Engineer: The target is an H-type lectin domain-containing protein from unclassified Moorena: MVTSHDEHDTHIFGVVGANGSIVSGKGFKVDKKRNGIYIITFDQPFAEYPGVTCTIYGHSWLSFQMSISVVDIKPNYFVCQTSTPDRPEDSGFSFIAVGEV

The starting binder is this nanobody, numbered sequentially along its chain: EVQLVESGGGVVQPGRSLRLSCAASGFTFSLNVMHWVRQAPGKGLEWIGYILSERLMDYNPSLKSLVTISRDDSTNTLYLQMNSLRAEDTAIYYCAKVPDGTESNNDPEGLDYWGKGTLVTVSS

Analyst: Every structure and outcome here is predicted, and none comes from measurement.

Engineer: Would the binder replacements His35Leu and Leu56Trp likely compromise its hold on the target?

Analyst: Yes, likely severely. In the incumbent, Leu56 of CDR2 rests against target Ile37, Val71 and Gln81, while His35 only grazes target Arg34. This design has no reliable bound pose. Tryptophan may crowd the patch, but either replacement could be responsible.

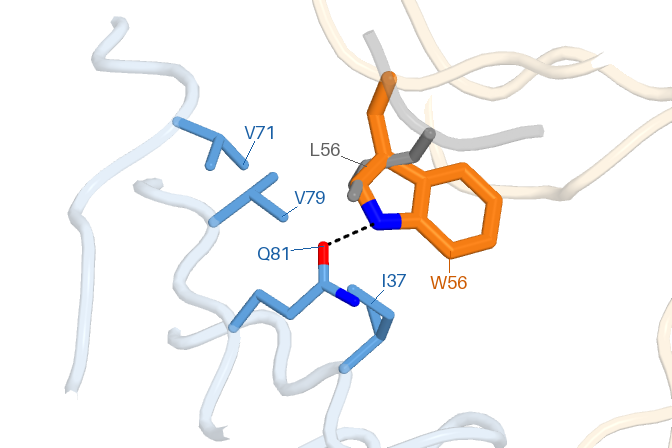
Leu56Trp is shown with the old side chain gray, the new one orange, and target Ile37, Val71, Val79 and Gln81 blue. Throughout, dashed lines are the polar contacts of just the one model drawn; the discussion ignores those that don't recur across predictions.

Engineer: What does Asn106Tyr do to binding?

Analyst: It greatly weakens predicted binding. Asn106 in CDR3 hydrogen-bonds to target Arg34, and with tyrosine the binder cannot be placed confidently. The ring probably cannot reproduce the small amide's bonding geometry.

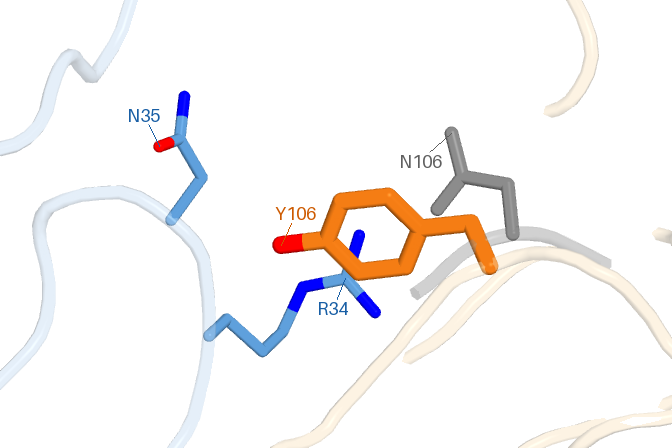
Asn106Tyr is overlaid on the earlier pose beside target Arg34 and Asn35.

Engineer: Is this binder improved by Glu103Tyr together with Asn106Tyr?

Analyst: It appears not; predicted binding worsens sharply. Glu103 in CDR3 lies along target Lys32, Lys33 and Arg34, forming a salt bridge with Lys32 and a hydrogen bond to the target's Asn35 backbone. No dependable pose emerges. Tyrosine removes the charge, but Asn106Tyr is damaging enough alone.

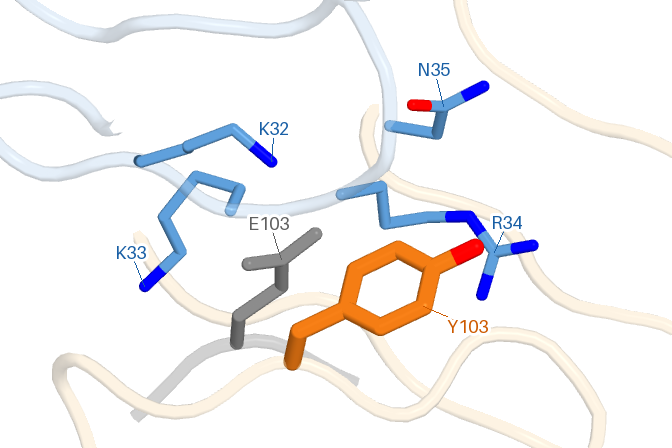
Glu103Tyr is overlaid on the earlier pose near target Lys32, Lys33, Arg34 and Asn35.

Engineer: Would Val33Gln likely loosen the binder's hold?

Analyst: Yes, a large loss is expected. Val33 in CDR1 sits against target Lys33 and Arg34, and glutamine leaves the pose uncertain. Those charged residues have hydrocarbon stems, which may prefer a compact, nonpolar neighbour.

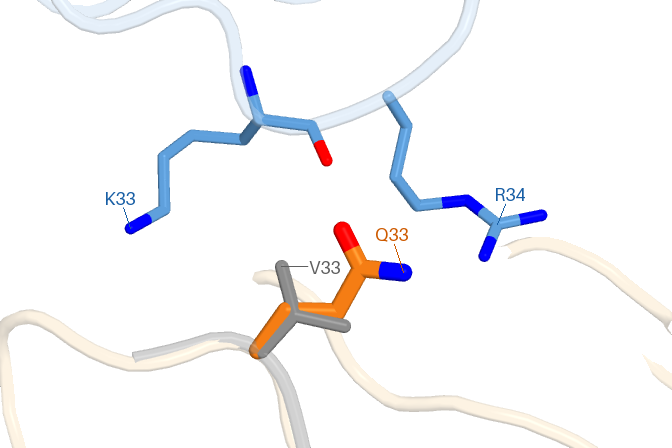
Val33Gln is overlaid on the earlier pose beside target Lys33 and Arg34.

Engineer: What do Leu52Phe and Thr102Leu do to binding?

Analyst: They weaken modelled binding greatly. Leu52 in CDR2 contacts target Ile39, while Thr102 in CDR3 brushes target Lys32 and Lys33. Both become bulkier and may fit poorly, but no convincing complex forms, and their effects cannot be separated.

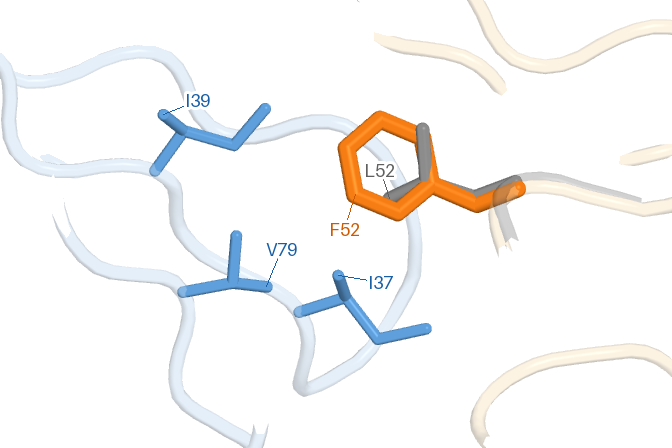
Leu52Phe is overlaid on the earlier pose near target Ile37, Ile39 and Val79.

Engineer: Is the binder improved by Ser104Lys?

Analyst: It appears not; computed binding is far worse. Ser104 in CDR3 shares a backbone hydrogen bond with target Lys33, and the lysine design finds no settled placement. Positive charge beside target Lys33 and Arg34 is plausibly repelled.

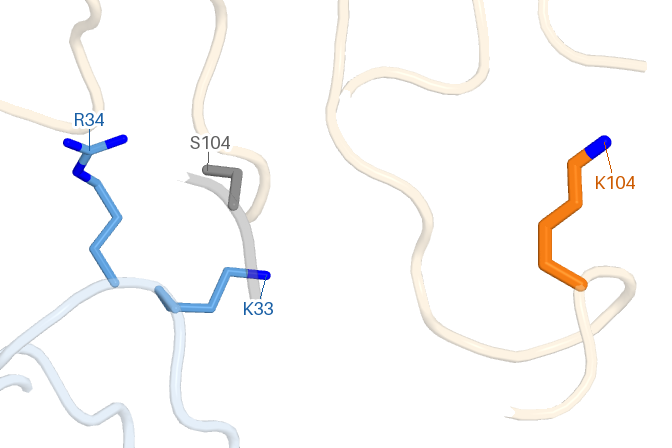
Ser104Lys is overlaid on the earlier pose beside target Lys33 and Arg34.

Engineer: Would Ser104Asp likely compromise the hold?

Analyst: Unlikely; the hold is predicted to tighten. Aspartate keeps the backbone bond to target Lys33 and adds a salt bridge with target Arg34. That charge pairing seems to outweigh binder Glu103 losing its bond to target Asn35. This design becomes the incumbent.

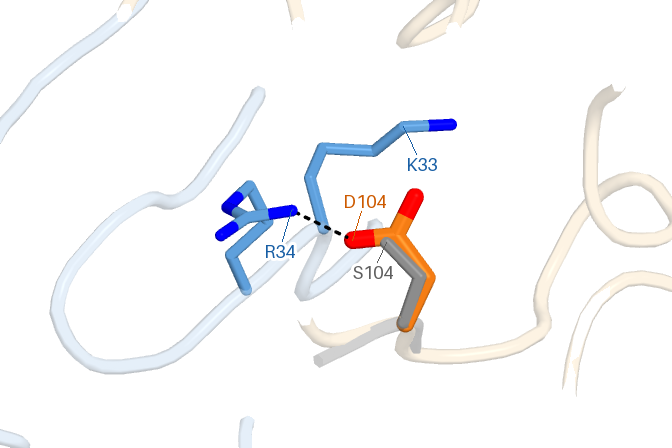
Ser104Asp is shown with target Lys33 and Arg34.

Engineer: What do Leu31Trp and Asp104Ser do to binding?

Analyst: They sharply weaken predicted binding. Leu31 in CDR1 nestles against target Ile39 and Tyr77, and its backbone bonds to target Lys33. The new pose is unresolved. Tryptophan may be too large, but serine also gives up the salt bridge to target Arg34, so neither takes sole blame.

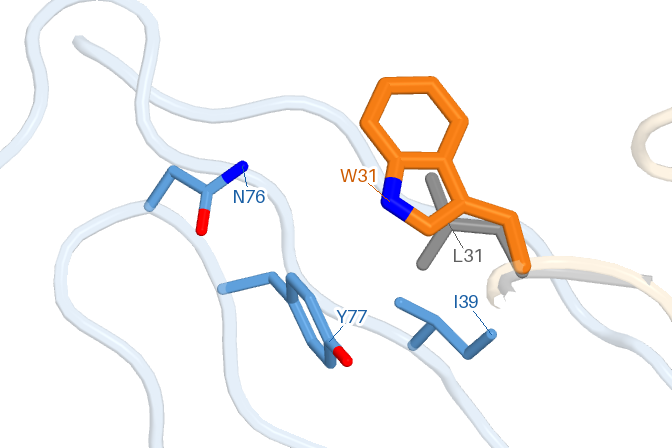
Leu31Trp is overlaid on the earlier pose near target Ile39, Asn76 and Tyr77.

Engineer: Is the binder improved by Ser30Glu?

Analyst: It appears so; predicted binding strengthens. Ser30 in CDR1 scarcely reaches target Tyr77, whereas glutamate lies against it. No new salt bridge appears, so the benefit may come from added reach. The incumbent now carries Ser30Glu and Ser104Asp.

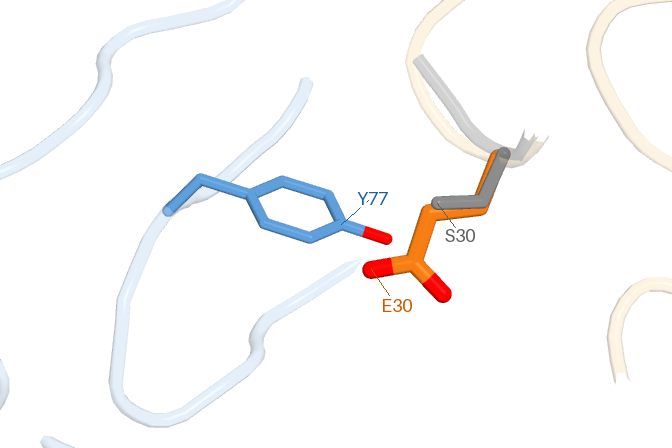
Ser30Glu is shown beside target Tyr77.

Engineer: Would Leu31Trp alone likely compromise the hold?

Analyst: Yes, the expected loss is large. Even with binder Asp104 retained, there is no trustworthy pose. This isolates the replacement and suggests that the space by target Ile39 and Tyr77 suits leucine but cannot take a bulky double ring.

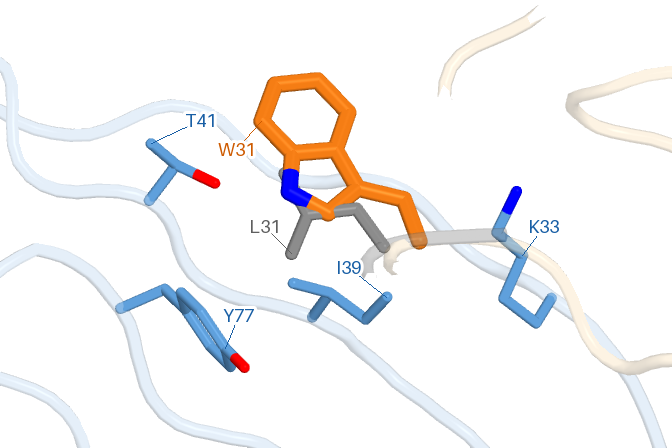
Leu31Trp is shown with target Lys33, Ile39, Thr41 and Tyr77.

Engineer: What does Glu103Asp do to binding?

Analyst: It greatly weakens computed binding. The binder's placement becomes uncertain although the charge is unchanged. One carbon shorter, aspartate probably cannot both pair with target Lys32 and lie along target Lys33 and Arg34.

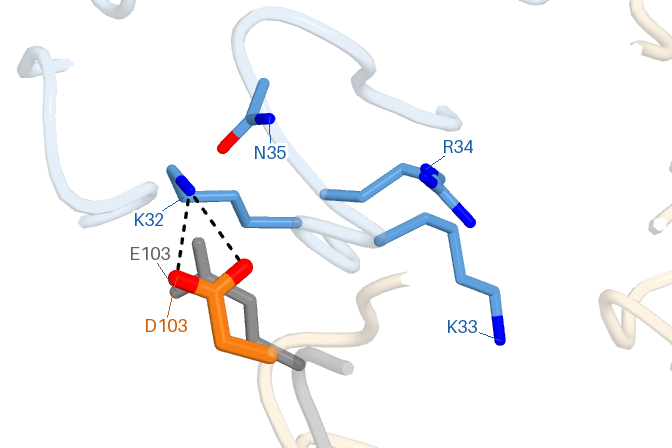
Glu103Asp is shown with target Lys32, Lys33, Arg34 and Asn35.

Engineer: Is the binder improved by Tyr50Glu?

Analyst: It appears not; modelled binding is much worse. Tyr50 in CDR2 leans on target Arg34, and glutamate yields no reliable complex. An aromatic ring offers arginine a broad surface, which an opposite charge apparently cannot replace.

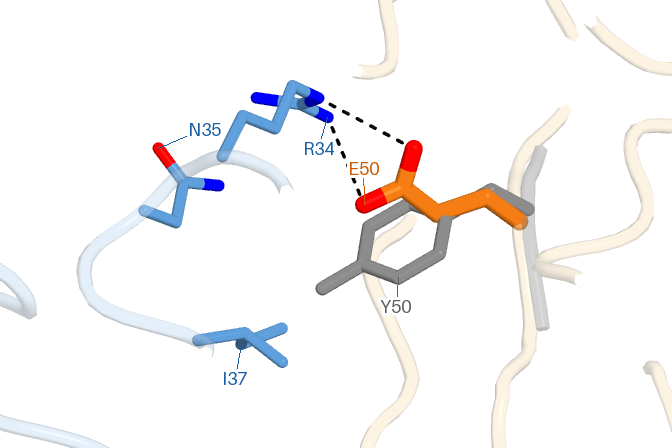
Tyr50Glu is shown with target Arg34, Asn35 and Ile37.

Engineer: Would Ser53His with Thr102Lys likely loosen the hold?

Analyst: Unlikely; a tighter hold is predicted. Ser53 in CDR2 has no stable contact, whereas histidine meets target Val71 and Asp72 and hydrogen-bonds to the latter. Binder position 102 stays peripheral. Elsewhere, binder Asn105 gains a backbone bond to target Arg34, and binder Arg55 stops packing against target Val71. Histidine looks the likelier contributor, though it is not isolated. Both replacements join the incumbent.

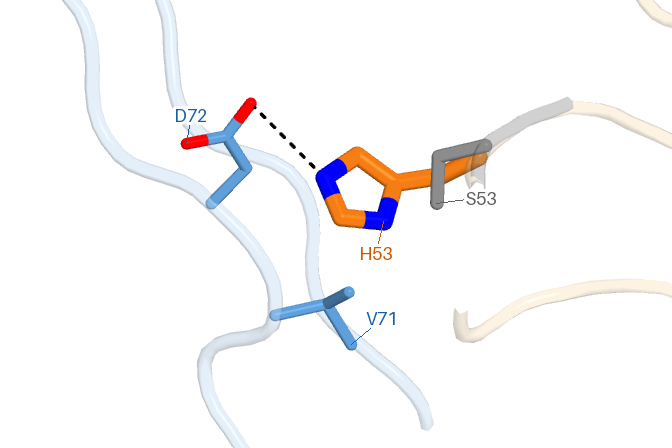
Ser53His is shown with target Val71 and Asp72.

Engineer: What does Leu56Met do to binding?

Analyst: It weakens predicted binding severely. Methionine keeps leucine's contacts with target Ile37, Val71 and Gln81 and adds Val79. Binder Glu103 loses its bond to target Asn35, which the incumbent has regained. These contacts hardly explain so large a drop; methionine's flexibility may carry a cost.

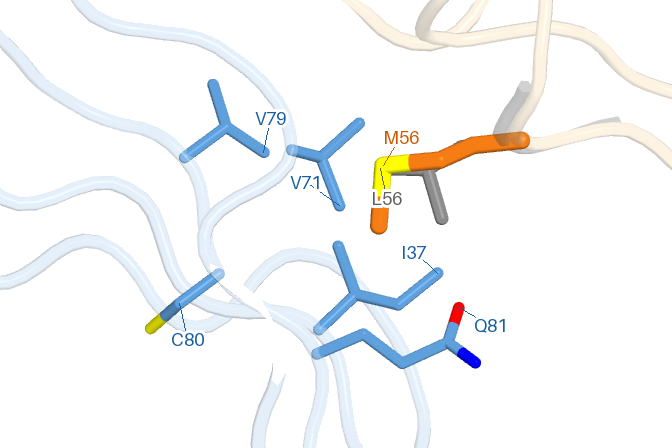
Leu56Met is shown with target Ile37, Val71, Val79 and Gln81.

Engineer: Is the binder improved by Arg55Glu?

Analyst: It appears not; predicted binding hardly changes. Arg55 in CDR2 hydrogen-bonds to the backbone of target Val71, while glutamate only skims that residue. The bond seems dispensable, and the incumbent stays.

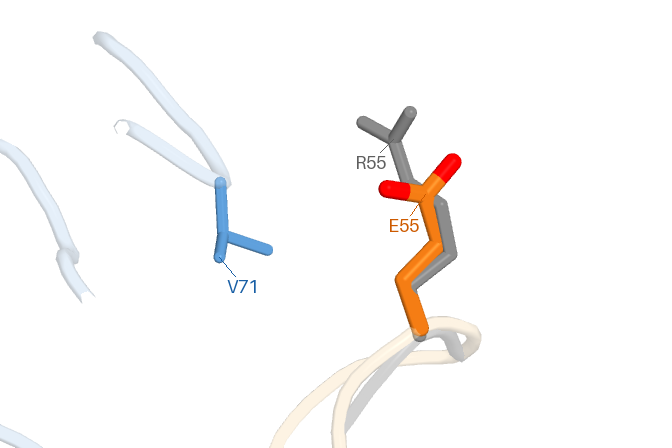
Arg55Glu is shown beside target Val71.

Engineer: Would Lys102Glu likely compromise the hold?

Analyst: Unlikely; the modelled hold stays about the same. Lysine grazes target Lys33, and glutamate grazes target Lys32 and Lys33, perhaps too loosely for charge to matter. Hydrogen bonds from binder Arg55, Glu103 and Asn105 disappear without evident net cost. The incumbent keeps lysine.

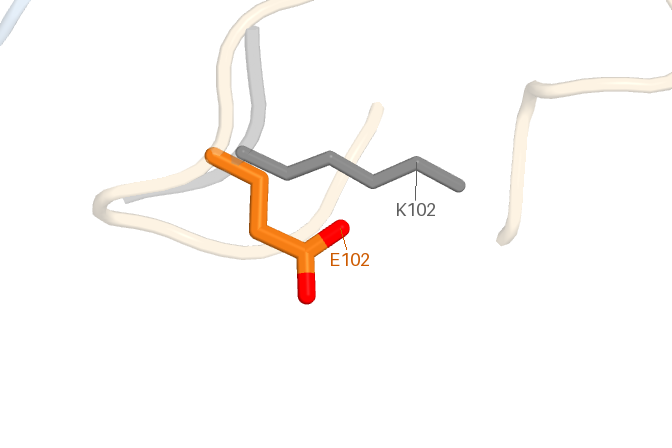
Lys102Glu is shown with no target residue close enough to draw.

Engineer: What do His35Trp and Glu103Thr do to binding?

Analyst: They greatly weaken computed binding. Tryptophan, like histidine, hardly meets target Arg34. Threonine still touches target Lys32 and Arg34 but loses the salt bridge, the Lys33 contact and the Asn35 bond. Binder Asp104 and Asn105 lose their backbone bonds too, although binder Asp100 gains a salt bridge with target Lys33. A loosened CDR3 is plausible, but either replacement may contribute.

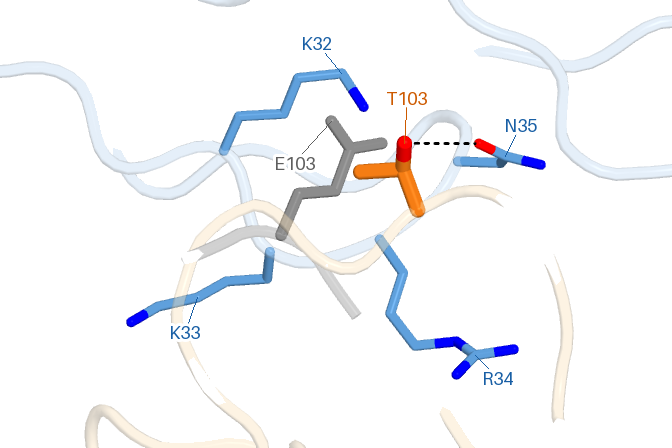
Glu103Thr is shown near target Lys32, Lys33, Arg34 and Asn35, with the old binder laid onto the new pose.

Engineer: Is the binder improved by Tyr50Asp?

Analyst: It appears not; predicted binding falls steeply. Binder Asp50 and Asp58 both form salt bridges with target Arg34, but that arginine loses its packing with the tyrosine and with binder Val33. Binder Leu56 also leaves target Gln81, and binder Glu103 loses its bond to target Asn35. As with glutamate, charge seems a poor substitute for the ring.

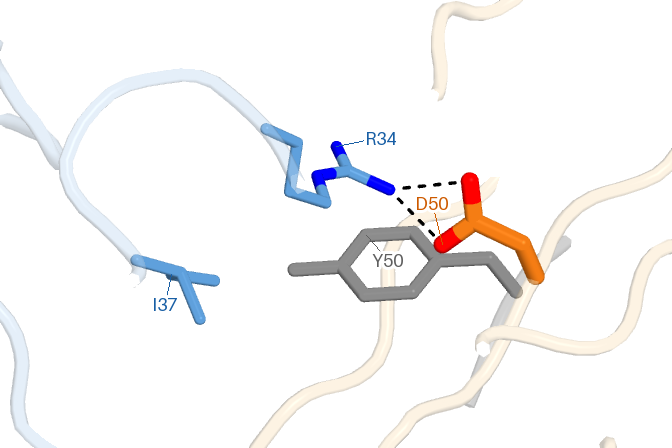
Tyr50Asp is shown with target Arg34 and Ile37.

Engineer: Which design is best overall?

Analyst: The incumbent with Ser30Glu, Ser53His, Thr102Lys and Ser104Asp has a confidently modelled interface and is predicted to bind far better than the start: EVQLVESGGGVVQPGRSLRLSCAASGFTFELNVMHWVRQAPGKGLEWIGYILHERLMDYNPSLKSLVTISRDDSTNTLYLQMNSLRAEDTAIYYCAKVPDGKEDNNDPEGLDYWGKGTLVTVSS

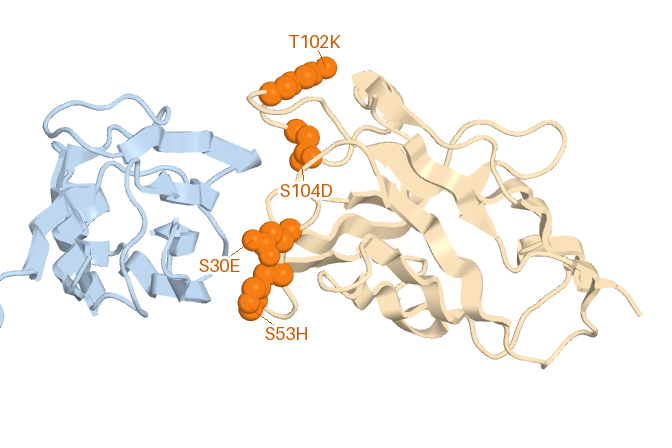
The final complex shows the target in pale blue, the binder in pale orange, and side chains that differ from the start as orange spheres.

Engineer: What does this target want from a binder?

Analyst: Along target Lys32, Lys33 and Arg34, the predictions favor well-placed acids and close packing. The binder supplies glutamate's reach at 103, aspartate at 104, a small hydrogen-bonding amide at 106, compact valine at 33 and an aromatic ring at 50.

Across target Ile37, Ile39, Val71 and Tyr77, they favor binder leucines at 31 and 56 and, less certainly, 52. Beside these, binder Glu30 reaches target Tyr77, and binder His53 probably helps by bonding to target Asp72. Binder positions 55 and 102 tolerate either charge.

The predictions argue against lysine at binder position 104, a shorter acid at 103, large rings at 31 or 106, glutamine at 33 and even methionine at 56. They also disfavor trading the ring at 50 for an acid, despite the arginine it faces.